Q: The target is an RloB family protein from an unclassified Bradyrhizobium.

Target sequence: MELRPSTFMRVRRLRSRAQLSFATSIAFSNSEDGIENLLDDTRRRRAVRDPKRRFLVVCEGKNSEPAYLRALARWADIIIDVIAAAGTPEVIAKKAIEEATSRGVIGRRRAKLLWYERTDEVWAVFDRDEHKYYEEALRLCEQNGIGIGRSNPCFEVWIVLHFEDFHRPDDRDKVFDHLCNLCPGYEEGKGKKVDFDELLKNLNAAEERAEAQLAARSNEGSEHNPPSTTFFMLTRSVRRKTK

Starting nanobody sequence: QVQLQESGGGLVAAGGSLRLSCAASGNTSIIRTMGWYRQAPGKERELVASISKYGVTKYADSVKGRFTISRDNAKNTVYLAMASLKPEDTAVYYCAAVNIFGYWWEFEDEDGINYWGQGTQVTVSS

A model of the two together, with the target as the first chain:
Amino acid sequence: MELRPSTFMRVRRLRSRAQLSFATSIAFSNSEDGIENLLDDTRRRRAVRDPKRRFLVVCEGKNSEPAYLRALARWADIIIDVIAAAGTPEVIAKKAIEEATSRGVIGRRRAKLLWYERTDEVWAVFDRDEHKYYEEALRLCEQNGIGIGRSNPCFEVWIVLHFEDFHRPDDRDKVFDHLCNLCPGYEEGKGKKVDFDELLKNLNAAEERAEAQLAARSNEGSEHNPPSTTFFMLTRSVRRKTK
Amino acid sequence: QVQLQESGGGLVAAGGSLRLSCAASGNTSIIRTMGWYRQAPGKERELVASISKYGVTKYADSVKGRFTISRDNAKNTVYLAMASLKPEDTAVYYCAAVNIFGYWWEFEDEDGINYWGQGTQVTVSS
């Protein structure tokens, strides 16, 4: 039989009581006889629909990651909750563990959550940096069932892969400049908008390119060497059917 | 292409110990997690233990405290030290591995295993 850490690693999040009451109230909010009959029919229709899968992502707090994740949630018709955390990979990993614990992915609080409050997966998304606790962040995530969406040198590597293969070991600034050439309007701090919904039409190609990029780095000595990303594992997880 | 080769199986009396080894060869750079499954006669194959390339270990409840998994990254070898063996530990033990490309939890899902060894018999006599 299998160990089920991923199944038990899903996090349930308590939403505001207003959201909970509203969802329940749609089914039972009116006691008037005629309206109750209509609500009963609506309740039956809603009861045949599976609840949306729910992901929590804790990320390094760049504007691109949250905006990309919002587009991904729309594309896959799922819920992605995003928490921005300033700091190192270790800080992001610890925040993700804290959220997984409070949402019942870890620990004994699971039974108190309603089905639509459940979080199925918790992910830490961060860039490779030179902080001394990078490998500890990786271990903490694995020990606690937290998915890892890491990119070296930065998340923009993942965005470049939506356009083309990419294997140059450029630093952050060069990757950013290259992306700005591929995607005019991707200037940090200029207020320009990127159409991530349009970009996601290339998601299959991006995942294949990311896999090839990661394989090349592994064959050269380390999957962590630049350029590399595991963000495609998150997008693949989003696409998997629930077992 | 990755190949897994087990060794160290055999016959042991109840309460005894054995140490299994599994050496990986071929394109070992893409291996993320290695570990062990076992299958007793007439039963489904079940997860025993796993160890990631970062040293994170997981164990089935039935073996916690008795079995220890470890990994020598330089030799691409994983070990299963089995102590306090019981007759119900009798099974064919299979080395298993998943690569770095798939779904995050694929080792815990038997269908997600990318590479299997040939198996080694462990028999625990009463």
């Amino acid at each position: 039989m299998e160990l089920r850490p991923s199944t038990f690693m899903r996090v349930r999040r308590l939403r505001s009581r207003a959201q909970l009451s509203f969802a329940t109230s749609i089914a039972f909010s009116n006691s008037e006889d005629g309206i109750e009959n209509l609500l009963d029919d609506t309740r039956r229709r809603r009861a045949v629909r599976d609840p949306k899968r729910r992901f929590l992502v804790v990320c390094e707090g760049k504007n691109s990651e949250p905006a990309y994740l919002r587009a991904l949630a729309r594309w896959a018709d799922i819920i992605i909750d995003v928490i921005a955390a300033a700091g190192t990979p270790e800080v992001i990993a610890k925040k993700a563990i804290e959220e997984a614990t409070s949402r019942g992915v870890i620990g004994r609080r699971r039974a108190k959550l309603l089905w639509y409050e459940r979080t199925d997966e918790v992910w830490a998304v961060f860039d490779r940096d030179e902080h001394k606790y990078y490998e500890e962040a990786l271990r903490l995530c694995e020990q606690n069932g937290i998915g890892i969406g890491r990119s070296n040198p930065c998340f923009e590597v993942w965005i470049v892969l939506h356009f083309e293969d990419f294997h140059r070991p450029d630093d952050r600034d060069k990757v950013f400049d290259h992306l700005c050439n591929l995607c005019p309007g991707y200037e940090e701090g200029k207020g320009k908008k990127v159409d991530f919904d349009e970009l996601l039409k290339n998601l299959n190609a991006a995942e294949e390119r990311a896999e090839a990029q990661l394989a090349a780095r592994s064959n050269e000595g380390s999957e962590h060497n630049p350029p590399s990303t595991t963000f495609f594992m998150l997008t693949r997880s989003v696409r998997r059917k629930t077992k | 292409q990755v190949q897994l080769q087990e060794s160290g199986g055999g016959l042991v009396a109840a309460g005894g110990s054995l140490r299994l080894s599994c050496a990986a060869s071929g394109n070992t750079s893409i291996i993320r997690t290695m570990g062990w499954y076992r299958q007793a006669p007439g039963k489904e194959r079940e997860l025993v233990a796993s160890i990631s390339k970062y040293g994170v270990t997981k164990y089935a409840d039935s073996v916690k405290g008795r079995f220890t998994i470890s990994r020598d990254n330089a030799k691409n070898t994983v070990y299963l030290a089995m102590a306090s063996l019981k007759p119900e530990d009798t099974a064919v033990y299979y080395c298993a591995a998943v690569n770095i490309f798939g779904y995050w939890w694929e080792f815990e899902d038997e269908d997600g295993i990318n590479y299997w060894g040939q198996g080694t018999q462990v028999t625990v006599s009463s």

A: All structures and outcomes here are computational predictions, not measurements.

Q: Which direction does binding move with E108M?

A: Upward, by prediction, so the mutation is kept. Neither Glu108 nor Met108, in the binder's CDR3 loop, holds a consistent contact with the target at this stage. The binder does settle differently, but the contacts at this position don't explain the gain.

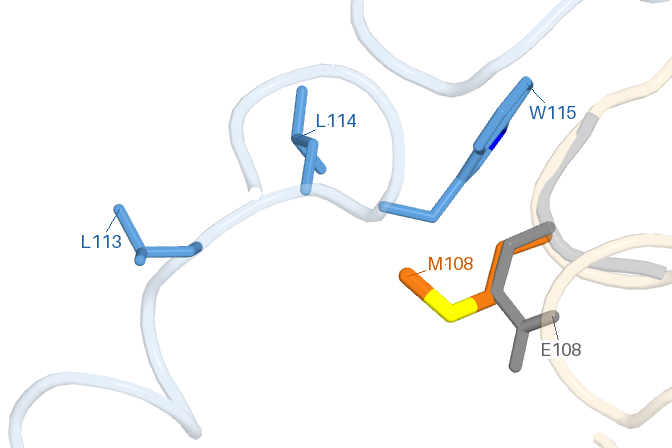
E108M near target Leu113, Leu114 and Trp115, with the old binder overlaid on the new pose, the old side chain gray, the new one orange and target residues blue. Only one of the repeated predictions is pictured each time, with dashes for its possible hydrogen bonds; the description keeps to bonds found in a majority of the models.

Q: Does adding Y103E improve affinity?

A: Yes, predicted affinity improves, and Y103E is carried forward. In CDR3, Tyr103 lies against target Trp123, Ile148 and Met233 and hydrogen-bonds to the Ile148 backbone. In an adjusted pose, Glu103 keeps that bond and the contacts with Trp123 and Met233. A slimmer, flexible side chain may fit more easily while still reaching the backbone.

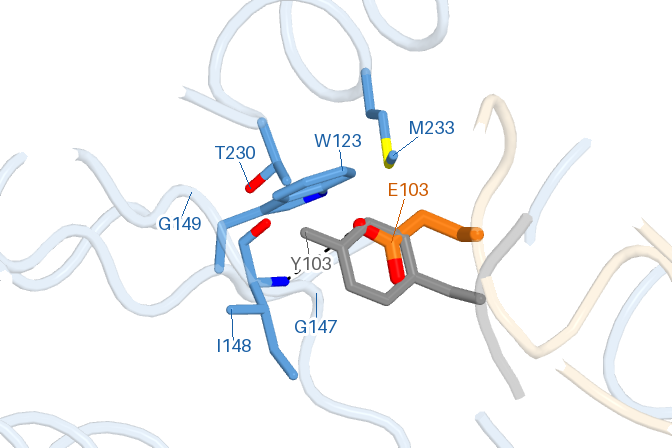
Y103E with target Trp123, Ile148 and Met233.

Q: Briefly: E103G and binding?

A: It greatly impairs predicted binding, so Glu103 stays. Glycine gives up target Trp123 and the bond to Ile148, and only grazes Met233. The binder moves, and its Val56 loses target Arg139. Position 103 apparently needs a side chain to span the gap.

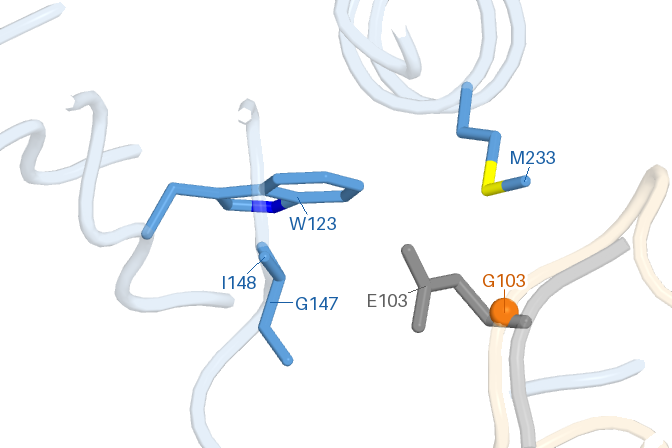
E103G with target Trp123, Ile148 and Met233.

Q: Which way does binding go with D109T?

A: Nowhere; the prediction stays about flat, and Asp109 is retained. The pose changes, but neither side chain at this CDR3 position engages the target consistently, which may be why the swap matters little.

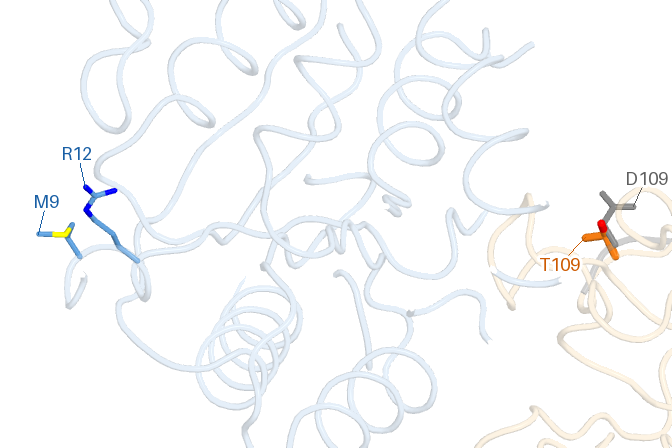
D109T with target Met9 and Arg12.

Q: Is affinity higher with W104N?

A: No, modelled affinity drops sharply, and the mutation is discarded. Trp104 in CDR3 rests on target Glu142 and Gly145. In a shifted pose, Asn104 instead hydrogen-bonds to the target's Ile146 backbone and touches Ile148, while binder Trp105 takes over Gly145. The new contacts seem a poor substitute for a broad aromatic face against the end of this helix.

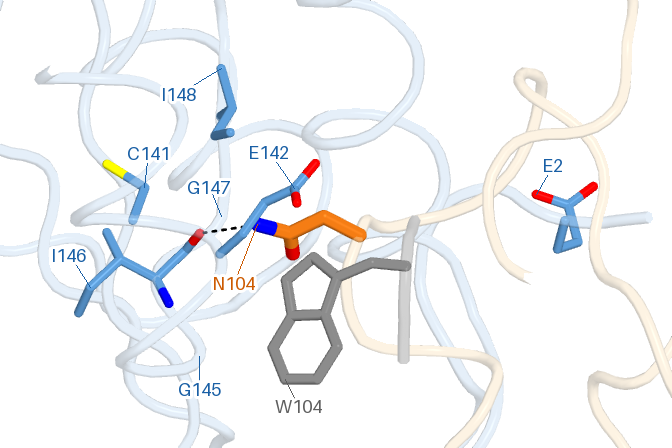
W104N with target Glu142, Gly145, Ile146 and Ile148.

Q: In short, what does V56Y/G102I do to binding?

A: It severely impairs computed binding, and neither mutation is kept. Val56 in CDR2 nestles against target Arg139, Glu142 and Gln143, whereas Tyr56 retains only Gln143. The binder repositions, and its Arg32 loses a salt bridge to target Glu142. CDR3 position 102 just brushes target Met233 as either glycine or isoleucine. Tyrosine may be too bulky, but this design cannot separate the two effects.

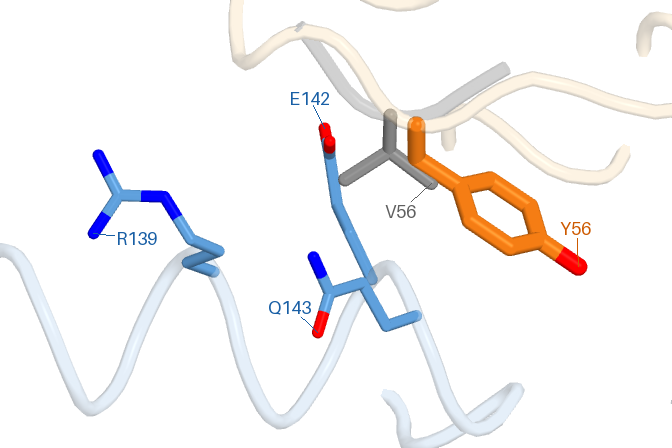
V56Y with target Arg139, Glu142 and Gln143.

Q: Where does I100V take binding?

A: Far downward in the prediction, so Ile100 stays. This CDR3 residue touches target Leu214 and Glu223, and valine, a carbon shorter, no longer reaches Leu214. As the pose changes, binder Ser29 also loses its packing and backbone hydrogen bond with target Ser218. The hydrophobic contact with Leu214 probably helps seat this side of the interface.

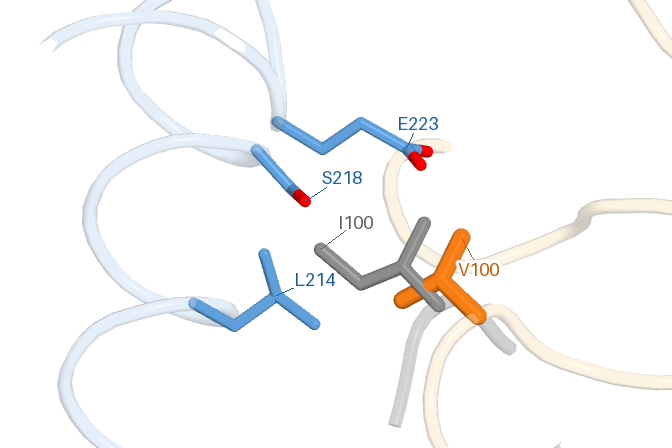
I100V with target Leu214, Ser218 and Glu223.

Q: Does Y54E/E103V improve affinity?

A: No, predicted affinity drops, and the best design so far remains E108M/Y103E. Tyr54 in CDR2 lies along target Leu138, Arg139 and Glu142 and hydrogen-bonds to His224. Glu54 loses all this and brings a negative charge close to target Glu142. Binder Val103 keeps target Trp123 but loses Met233 and the bond to Ile148. The binder also shifts, parting its Val56 from target Arg139. Repulsion and lost contacts could both contribute.

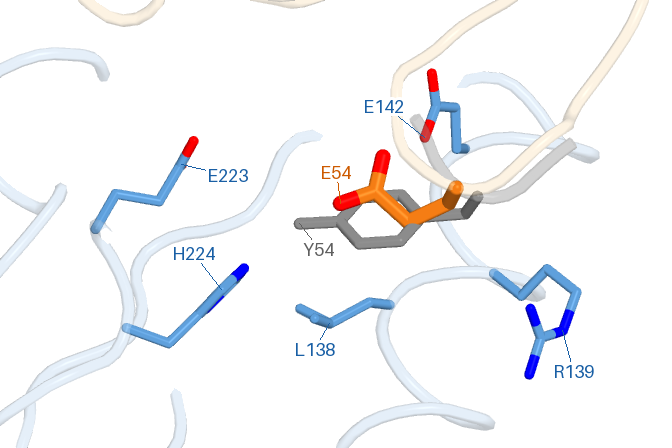
Y54E with target Leu138, Arg139, Glu142 and His224.

Q: Briefly: G102V and binding?

A: Essentially no predicted effect, so Gly102 remains. Despite a change of pose, valine skims target Met233 just as glycine does. This tolerance hints that V56Y was the costlier part of V56Y/G102I, although isoleucine is larger than valine and might behave differently.

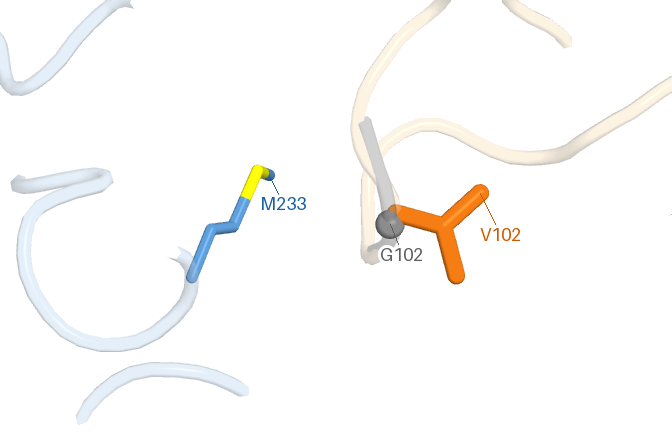
G102V with target Met233.

Q: Which direction does binding move with S29Q/W104F?

A: Upward, as computed, and both mutations join the best design so far. In CDR1, Gln29 preserves serine's packing and backbone hydrogen bond with target Ser218 and its bond to Asn219, though a further bond to Ser218 disappears. Binder Phe104 keeps target Glu142 and Gly145 and adds Cys141 and Ile146. The smaller ring may sit more snugly, but the gain cannot be assigned to either mutation alone.

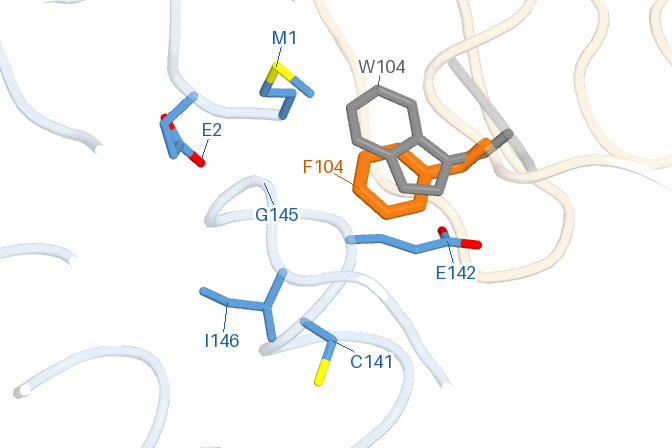
W104F with target Cys141, Glu142, Gly145 and Ile146.

Q: Does V56N raise affinity?

A: No, expected affinity falls steeply, so Val56 stays. Asn56 hydrogen-bonds to target Glu142 and the Arg139 backbone, and still touches Gln143. Yet the binder moves: its Arg32 loses the salt bridge to Glu142, and its Gln29 loses packing on target Ser218 and the bond to Asn219. Valine's compact nonpolar shape seems to support a pose worth more than the added hydrogen bonds.

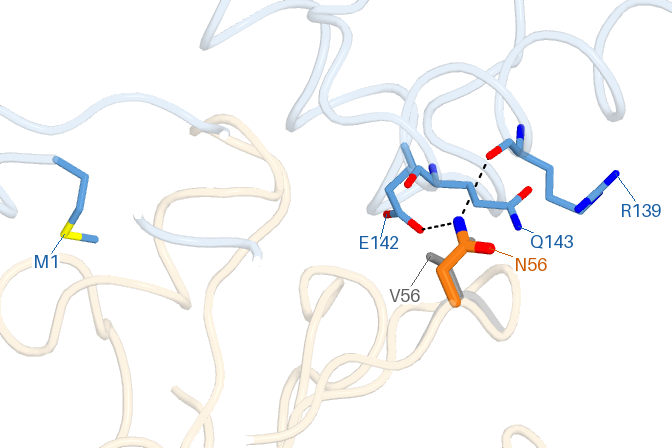
V56N with target Arg139, Glu142 and Gln143.

Q: How does G112W affect binding?

A: It impairs modelled binding and is dropped. Neither residue at this CDR3 position makes lasting contact with the target, but the pose alters and binder Gln29 loses its bond to target Asn219. The cause is unclear; replacing a flexible glycine may reshape the loop.

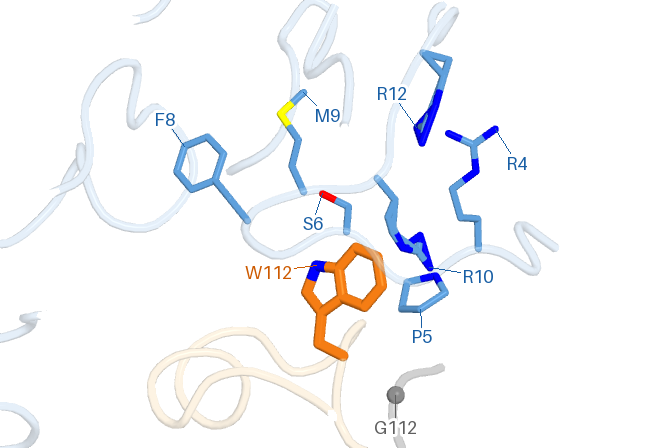
G112W with target Phe8, Met9, Arg10 and Arg12.

Q: Which way does W105K move binding?

A: Sharply downward, by prediction, so Trp105 is retained. Its ring, in CDR3, covers target Met9, Trp123 and Gly147, while lysine finds no stable partner. In the resulting pose, binder Glu103 loses target Met233 and the bond to Ile148, and binder Tyr54 loses target Arg139. This largely nonpolar patch probably suits a wide ring much better than a charged chain.

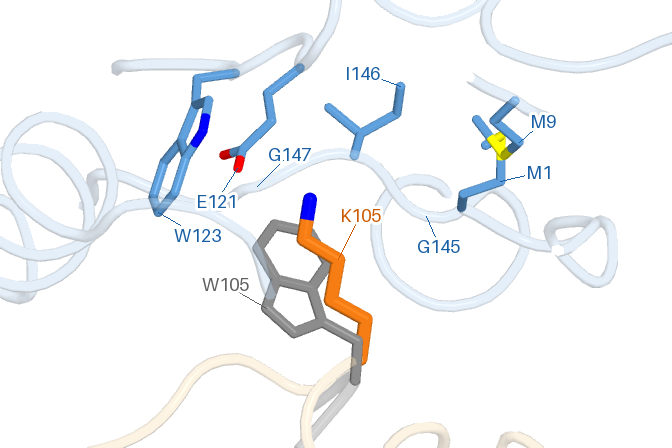
W105K with target Met9, Trp123 and Gly147.

Q: Is affinity improved by G55E/E103S?

A: No, computed affinity drops, and neither mutation is kept. The pose shifts, and CDR2 position 55 has no consistent target contact before or after. Binder Ser103 only brushes target Trp123 and Met233 and lacks the bond to Ile148. That fits a need for length at 103, though Glu55 may share the cost.

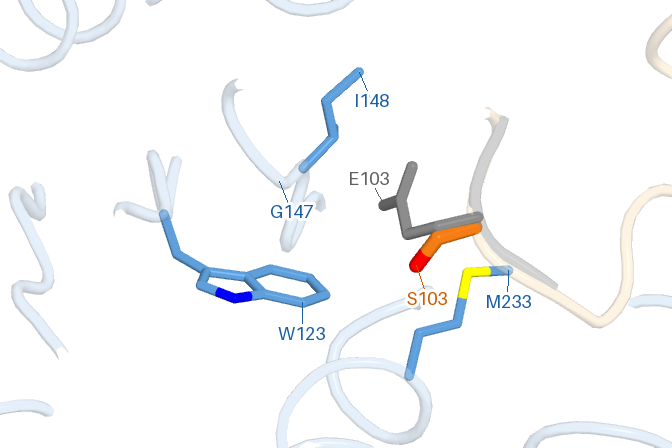
E103S with target Trp123, Ile148 and Met233.

Q: Briefly: Y54K/V56M and binding?

A: It greatly impairs predicted binding, and the pair is discarded. Beforehand, binder Tyr54 spans target Glu135, Leu138, Arg139 and Glu142 and bonds to His224, while binder Val56 meets Arg139, Glu142 and Gln143. The mutant cannot be placed reliably on the target, so its contacts are unknown. Replacing both residues plausibly undoes CDR2's fit against this helix.

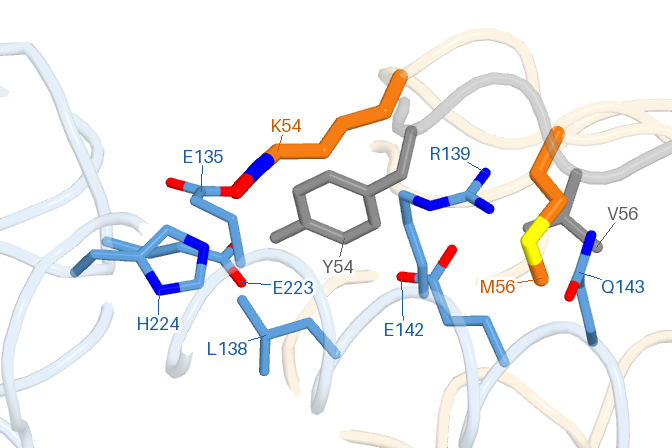
Y54K/V56M with target Glu135, Leu138, Arg139, Glu142, Gln143 and His224.

Q: Which design is best overall?

A: S29Q/Y103E/W104F/E108M, which is predicted to bind far better than the start, with a confidently modelled interface.

Its sequence: QVQLQESGGGLVAAGGSLRLSCAASGNTQIIRTMGWYRQAPGKERELVASISKYGVTKYADSVKGRFTISRDNAKNTVYLAMASLKPEDTAVYYCAAVNIFGEFWEFMDEDGINYWGQGTQVTVSS

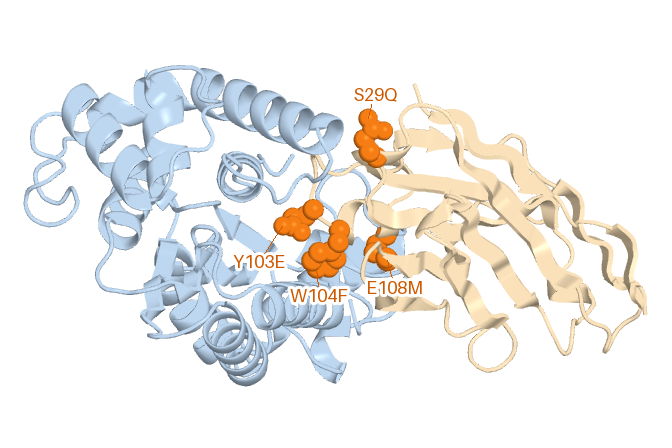
The whole final complex, with the target pale blue, the binder pale orange and the side chains of S29Q/Y103E/W104F/E108M as orange spheres.

Q: What does this target want from a binder?

A: Along the target helix around Glu142, the predictions favor close packing: tyrosine at binder position 54, compact valine at 56 and an aromatic ring at 104, with binder Arg32 supplying a salt bridge. Around target Trp123, they favor tryptophan at 105 and a side chain at 103 that can hydrogen-bond to the target's Ile148 backbone, with glutamate ahead of tyrosine. On the helix bearing target Leu214, they favor isoleucine's full hydrophobic reach at 100, while binder Gln29 bonds to target Ser218 and Asn219. Methionine is preferred to glutamate at 108 and touches target Phe8 in the final design.

The predictions argue against shortening 100 or 103, replacing the rings at 104 or 105 with polar side chains, asparagine at 56 and tryptophan at 112. Charge at 54 and bulk at 56 also look unfavorable, though that evidence comes only from paired mutations. At 56 and 104, they favor keeping nonpolar packing over trading it for new hydrogen bonds.